User: The target is a fumarylacetoacetase-like C-terminal domain-containing protein from Pseudomonadota.

Target sequence: MYRQDRQIHLHRLNYSDHAEETGGTVPPEPIIFAKFNSAICGPNDNVVIPRNSTKTDWEVELGVVISKPAKYVDQQNALDHVAGYCVINDVSEREFQIKRSGQWVKGKSCDTFGPTGPWLVTPDEVGDPQDLDLWLEVDGKRFQDGNTKTMVYRVEYLIHYLSQFFSLNTGDVISTGTPPGVGMGQKPEPIYLRPGQTMRLGIENLGIQTQHVVAEE

Starting minibinder: MKKIGKYRVYLDIYDEDDGVRIISIKVVYDDDDEDLAREWNLRTKAGSKSDIEKKIEILIRLAKARLNR

Modelled complex:
Amino acid sequence: MYRQDRQIHLHRLNYSDHAEETGGTVPPEPIIFAKFNSAICGPNDNVVIPRNSTKTDWEVELGVVISKPAKYVDQQNALDHVAGYCVINDVSEREFQIKRSGQWVKGKSCDTFGPTGPWLVTPDEVGDPQDLDLWLEVDGKRFQDGNTKTMVYRVEYLIHYLSQFFSLNTGDVISTGTPPGVGMGQKPEPIYLRPGQTMRLGIENLGIQTQHVVAEE
Amino acid sequence: MKKIGKYRVYLDIYDEDDGVRIISIKVVYDDDDEDLAREWNLRTKAGSKSDIEKKIEILIRLAKARLNR
Repeated sequence: MYRQDRQIHLHRLNYSDHAEETGGTVPPEPIIFAKFNSAICGPNDNVVIPRNSTKTDWEVELGVVISKPAKYVDQQNALDHVAGYCVINDVSEREFQIKRSGQWVKGKSCDTFGPTGPWLVTPDEVGDPQDLDLWLEVDGKRFQDGNTKTMVYRVEYLIHYLSQFFSLNTGDVISTGTPPGVGMGQKPEPIYLRPGQTMRLGIENLGIQTQHVVAEE
Repeated sequence: MKKIGKYRVYLDIYDEDDGVRIISIKVVYDDDDEDLAREWNLRTKAGSKSDIEKKIEILIRLAKARLNR
């Protein structure tokens, strides 16, 4: 039995400071992808490094949970379709994502690559979703330390934009991109996850995830 | 446990420090094993009965939608 919820993810270039860090530019429209439902898991489940892989990477992201169907929604009404917000770790295997015929789904949808939670927090208690600190640590070292204020395509725009192409349904999750500090972007050279490490990540008022990193058996 | 159509709904409310509550909902379809359950946890500082009930209704709607699809 497969999970029914979809995760619709934005490219990490949705944060202006991330784009500047990597020498890229913000795209003229959102770049999106989906994770298969089989990747979605609990906020504290182990993250499993796939067999024959060495480039598993982290991405802390603000998740937006849809409350009711949205299709052809105007931007001014878009936030009426938000049930709440949560933390997402957009775990990625960079070799599978980029070097295996350029089909991102291979690296984005590995089992356990979609930790979600721990909490849903309703809009009335989040305050401004475009002014939340977010962070990620591996073995106590802080790699990501950003704020949603640098997000270029904001939550209301994303709901409006996506609803022009397909319906957003109750329970769907929009994951809105990640700030600077992913492992692939580290200097002097990329840093990737290894078995035995622990990730901790969080977003202001939305709680904390903890994942132990293990190897596929 | 409460049944809503073919869904078994389990609701727990946990109090934490500083007036924070966690409202946990666990939903299982029909006779499915509880290992197949879907869980939503909502964190709230809401104190009024009507606000809490409104948030529970949101969780129930999300749980039904997840398992109806």

Reply: Every structure and change in binding described here is a prediction, not a measurement.

User: The first variant is L59K/R69K. The binder's helical Leu59 grazes target Leu120, and its terminal Arg69 makes a backbone hydrogen bond to target Gln4. What happens?

Reply: This variant is far less likely to bind, by the model, and has no reliable placement on the target. A charge beside the hydrophobic Leu120 may be costly, but the two mutations cannot be separated here. The starting design remains the current lead.

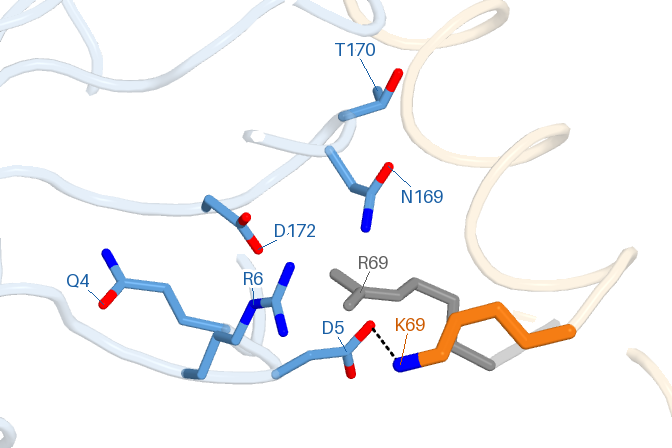
R69K is shown with the old side chain in gray, the new one in orange, and target residues including Gln4, Asp5 and Arg6 in blue. Here and below, any dashes link polar atoms that lie close in one sampled model; the text counts only contacts that most of the models share.

User: What about L42Y/R66K? Leu42, on the binder's fourth strand, rests against target Leu120, while helical Arg66 forms a salt bridge with target Asp5.

Reply: The pair is predicted to weaken binding greatly, and no dependable complex emerges. Tyrosine may crowd the strand, or lysine may replace arginine poorly.

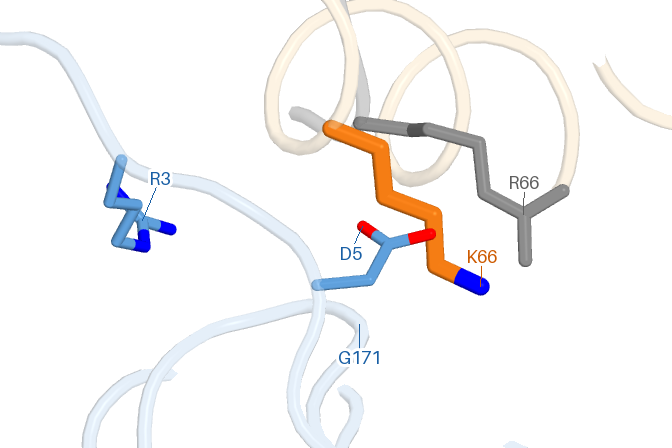
R66K is shown with target Arg3, Asp5 and Gly171.

User: And L59Y alone, replacing that light contact with target Leu120?

Reply: It is predicted to bind worse. Its position on the target is uncertain, so I can only infer that a large ring fits here less well than leucine.

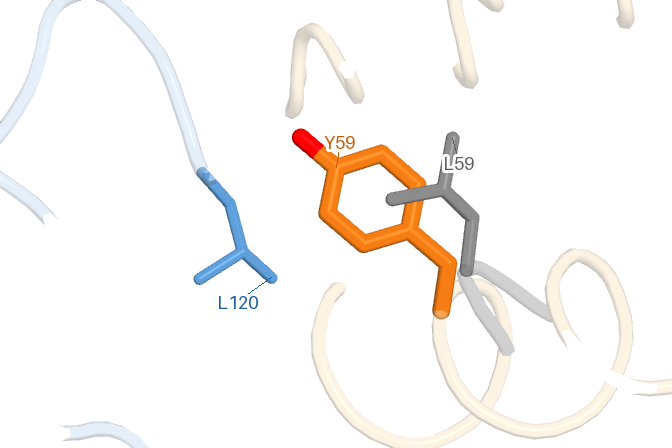
L59Y is shown beside target Leu120.

User: L42R/R69Y changes the strand leucine lying against target Leu120 and the terminal arginine bonded to target Gln4. How does it fare?

Reply: The modelled interface deteriorates. The binder shifts, with Tyr69 against target Tyr2 and Arg42 finding no lasting partner. Binder Thr44 gains a hydrogen bond to the Leu120 backbone, and Lys45 meets target Trp119 and Val121. However, binder Trp40 leaves target Val65 and Leu120, and Asn41 loses its backbone pairing with Leu120. Those losses probably outweigh the gains.

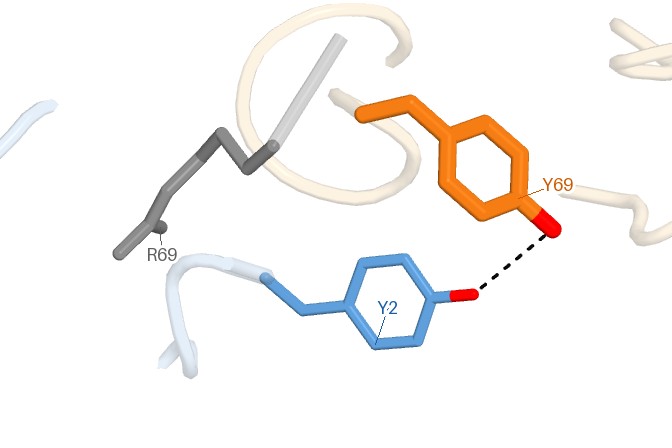
R69Y is shown with target Tyr2, the old binder overlaid on the new pose.

User: K2F is on the binder's first strand, where Lys2 has no consistent contact with the target. What does it do?

Reply: It is predicted to strengthen binding, and this variant becomes the current lead. Phe2 does not engage the target either, so the contacts do not explain the gain. An effect on the binder's own fold is possible.

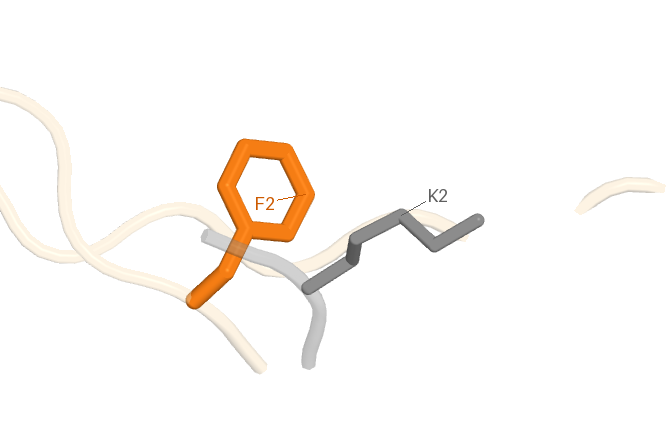
K2F is shown, with no target residue near enough to draw.

User: With K2F carried forward, Thr44 on the binder's fourth strand only brushes target Glu125. What about T44S?

Reply: The variant is predicted to bind more weakly, although Ser44 hydrogen-bonds to Glu125 and binder Arg43 gains a bond to the backbone of target Asn205. Threonine's branched side chain favors strand geometry, which may matter more than the added bonds.

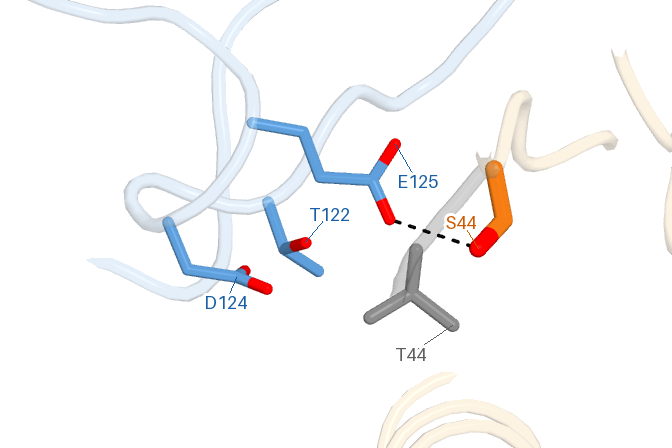
T44S is shown with target Thr122, Asp124 and Glu125.

User: Next is V20T/L59I. Val20, on the binder's third strand, has no regular target partner, and Leu59 grazes target Leu120.

Reply: This pair is predicted to bind worse than the current lead. Thr20 stays out of contact, Ile59 settles against Leu120, and binder Arg43 reaches target Val121, none of which explains the decline. A more polar strand residue or a beta-branched helix residue might strain the fold.

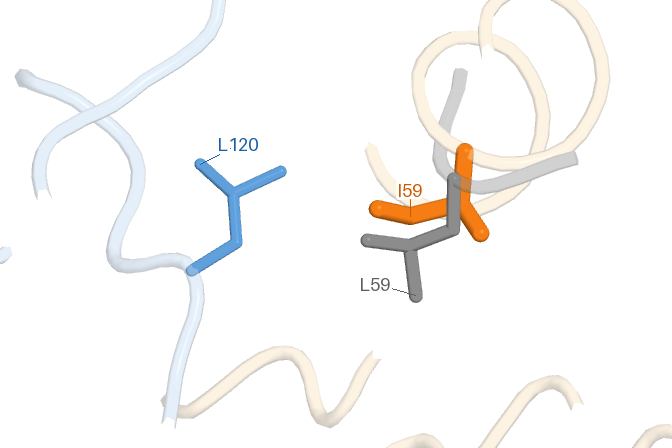
L59I is shown with target Leu120, the old binder overlaid on the new pose.

User: Ile58, in the binder's helix, lightly touches target Ala83 and Leu120. How does I58Y do?

Reply: By the model, it is less likely to bind. Tyr58 lies against target Ser67 and Ala83, but the binder moves and its Leu42 loses Leu120. The larger ring may gain its own contacts by displacing the strand.

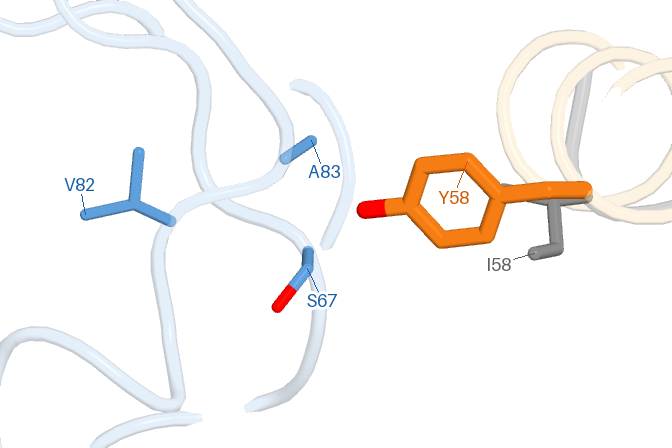
I58Y is shown with target Ser67, Val82 and Ala83, the old binder overlaid on the new pose.

User: What about T44E/R66Y? In the current lead, Thr44 brushes target Glu125, and Arg66 no longer holds a target contact.

Reply: The modelled interface deteriorates sharply. In a shifted pose, Tyr66 contacts target Tyr2 and Gln4 and hydrogen-bonds to the Tyr2 backbone. Binder Arg43 and Ser48 pick up target Val121 and Glu125, respectively, but Trp40 and Leu42 both lose target Leu120. Glu44 remains near Glu125, so charge repulsion is plausible, though this variant alone cannot assign the blame.

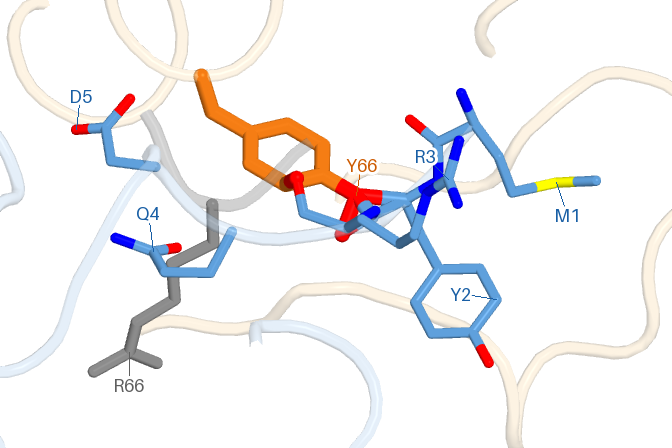
R66Y is shown with target Met1 through Asp5, the old binder overlaid on the new pose.

User: L59E puts an acid where the helical leucine skims target Leu120. What is the prediction?

Reply: It is predicted to bind much more weakly, with no clear docking arrangement. Partly burying a charge is probably costly. Since the variants with lysine, tyrosine and isoleucine also fall behind, leucine's shape may matter along with its hydrophobicity, although two of those carry a second mutation.

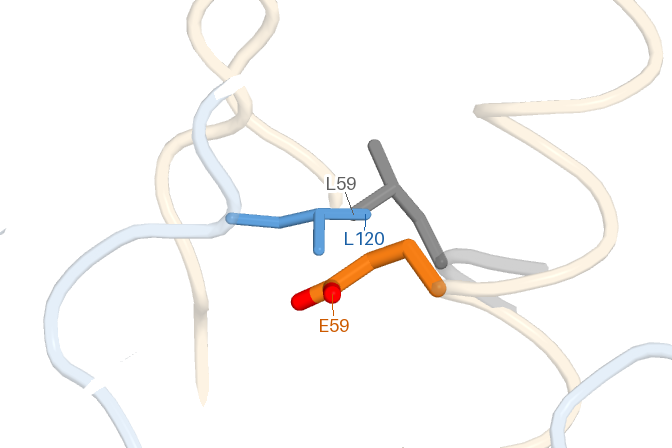
L59E is shown with target Leu120, the variant overlaid on the earlier design's pose.

User: L42N/L62N replaces two binder leucines. Leu42 lies against target Leu120, and helical Leu62 just reaches target Leu120 and Gly171.

Reply: Together they are predicted to weaken binding severely, and the binder cannot be placed with confidence. Polar amides probably cover this hydrophobic patch poorly, though each mutation's share is unknown.

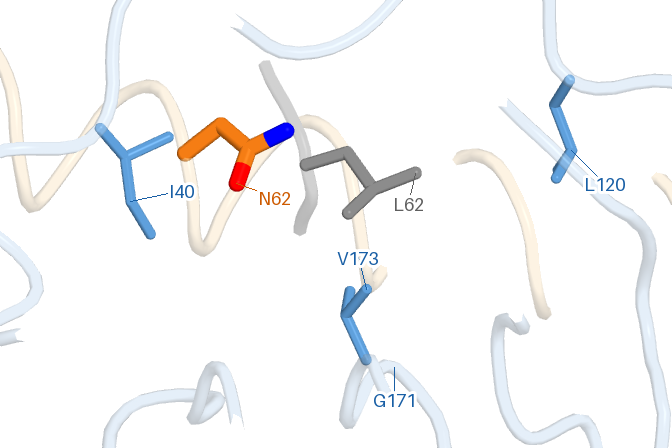
L62N is shown with target Ile40, Leu120, Gly171 and Val173, the variant overlaid on the earlier design's pose.

User: What does L42Y do by itself at that contact with target Leu120?

Reply: The variant is predicted to bind far worse, and no trustworthy pose results. This mutation is therefore enough for a large loss without R66K. Either the ring or its hydroxyl could be responsible.

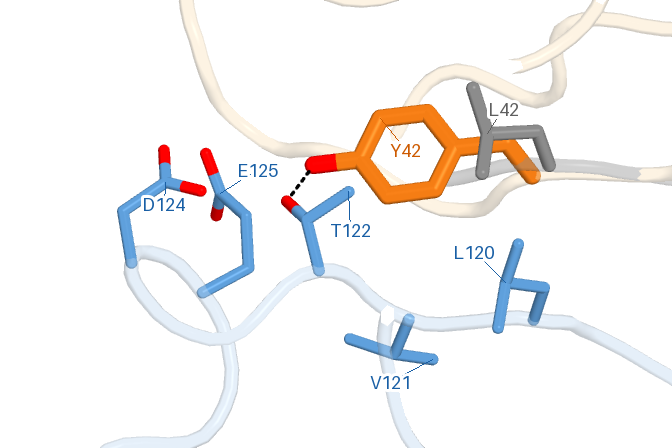
L42Y is shown with target Leu120, Val121, Thr122, Asp124 and Glu125.

User: And L42F, replacing the same leucine against target Leu120 with a ring that has no hydroxyl?

Reply: It too is far less likely to bind, by the model, and its placement is unresolved. Hydrophobicity alone seems insufficient. Taken together, the aromatic, charged and polar replacements suggest that this site needs an aliphatic side chain of about leucine's size.

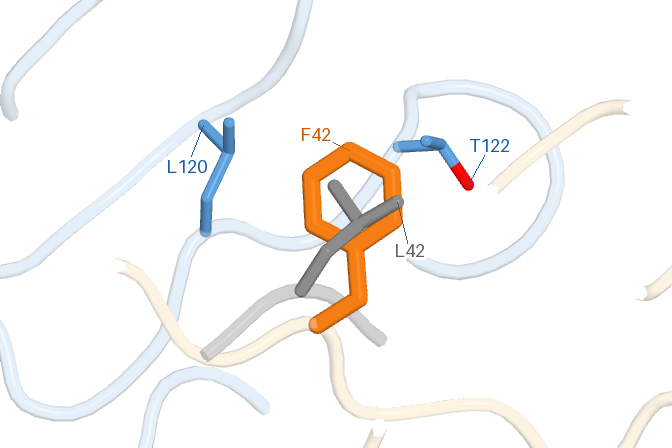
L42F is shown with target Leu120 and Thr122.

User: Ala65 sits late in the binder's helix, with no persistent target contact in the current lead. What about A65P?

Reply: The mutation is predicted to weaken binding greatly, leaving no well-defined complex. Proline lacks the backbone hydrogen that a helix uses for bonding, so it probably distorts this end of the binder.

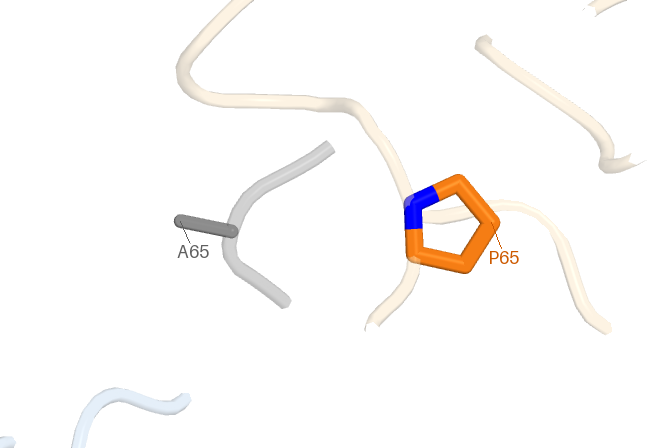
A65P is shown on the earlier design's pose, with no target residue near enough to draw.

User: In I22K/R61Y, Ile22 on the binder's third strand rests on target Trp119, and helical Arg61 grazes target Thr170. How does that go?

Reply: This variant is predicted to bind much worse, and its contacts cannot be read reliably. Lysine may be a poor substitute for isoleucine against the tryptophan ring, but Tyr61 could also contribute.

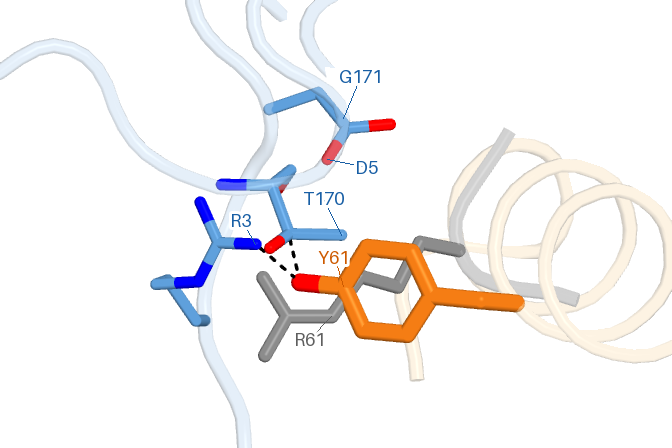
R61Y is shown with target Arg3, Asp5, Thr170 and Gly171.

User: What about R66Y alone, replacing the helical arginine that has no stable target partner?

Reply: The modelled interface improves, and R66Y joins K2F in the current lead. Tyr66 only brushes target Asp5, while binder Arg38 gains a salt bridge to that aspartate and Trp40 loses target Leu120. The benefit may thus be partly indirect. The result also points to T44E as the damaging addition in T44E/R66Y.

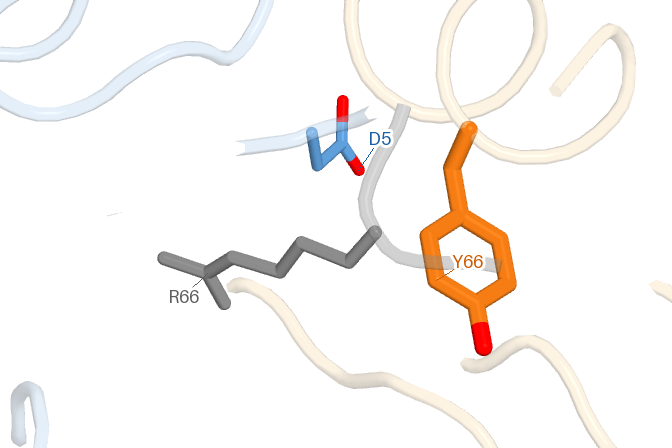
R66Y is shown with target Asp5, the old binder overlaid on the new pose.

User: Ser24, on the binder's third strand, makes no sustained contact with the target. What does S24T do?

Reply: Predicted binding is essentially unchanged, so the mutation is not kept. Thr24 also lacks a target partner, although binder Asn41 gains contact with target Trp119. The extra methyl group seems to be simply tolerated.

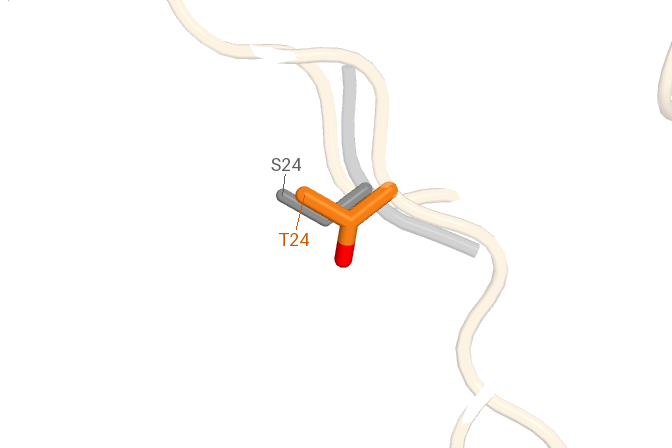
S24T is shown, with no target residue near enough to draw.

User: R38L/A46S changes the fourth-strand arginine that forms the salt bridge with target Asp5, plus a loop alanine that skims target Glu125. What happens?

Reply: The variant is predicted to bind more tightly, and both mutations enter the current lead. Leu38 lies against target Gln4, while Ser46 still only skims Glu125. Binder Leu36 and Glu39 now meet target Tyr2, with Glu39 adding a backbone hydrogen bond, and binder Arg69 loses Gln4. Leucine may let the strand settle along the target's N-terminal segment, but neither mutation is tested alone.

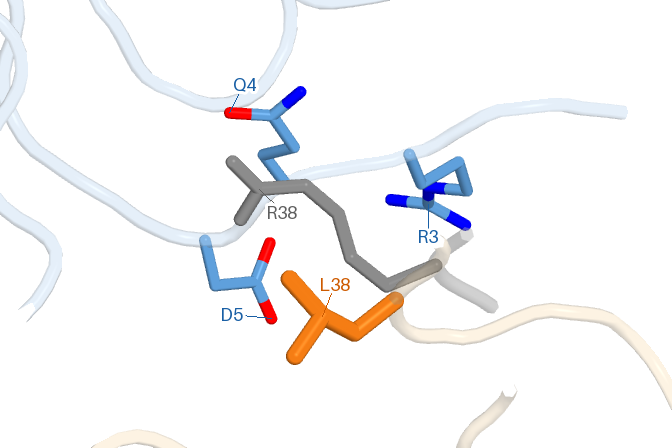
R38L is shown with target Arg3, Gln4 and Asp5.

User: Which design is best overall?

Reply: The one carrying K2F/R38L/A46S/R66Y. It is predicted to bind far better than the starting design, and its interface is modelled with confidence.

Final sequence: MFKIGKYRVYLDIYDEDDGVRIISIKVVYDDDDEDLALEWNLRTKSGSKSDIEKKIEILIRLAKAYLNR

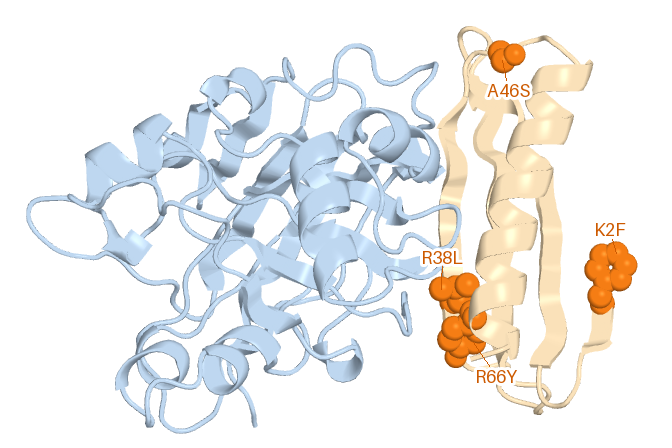
The final complex is shown with the target in pale blue, the binder in pale orange, and side chains that differ from the start as orange spheres.

User: What does this target want from a binder?

Reply: The predictions favor a strand that pairs with the backbone of target Leu120, here through binder Asn41 and Arg43, surrounded by well-fitted hydrophobic side chains. In the final design, binder Trp40 covers target Val65, Cys86, Leu120 and Val173, among others, and Ile22 rests on target Trp119, though neither is tested alone. The strongest case is for leucine at binder position 42, followed by leucine at 59. Binder Leu62 adds nonpolar cover for target Val65.

One flank is polar. Binder Lys55 forms salt bridges with target Asp124 and Glu125, while Thr44 and the Lys45 backbone hydrogen-bond to Glu125. Threonine is favored at position 44 over serine or glutamate. On the other flank, binder Leu36, Leu38, Glu39, Tyr66 and Arg69 meet the target's N-terminal segment. Tyrosine is favored at 66, as is leucine at 38 together with serine at 46. Phenylalanine at binder position 2 helps for reasons the contacts do not show.

The predictions argue against rings or charges at binder positions 42 and 59, polar replacements for the leucines around target Leu120, tyrosine at 58, and proline at 65 in the helix. They also disfavor new contacts that come with a shift of the binder and a loosening of its strand from Leu120.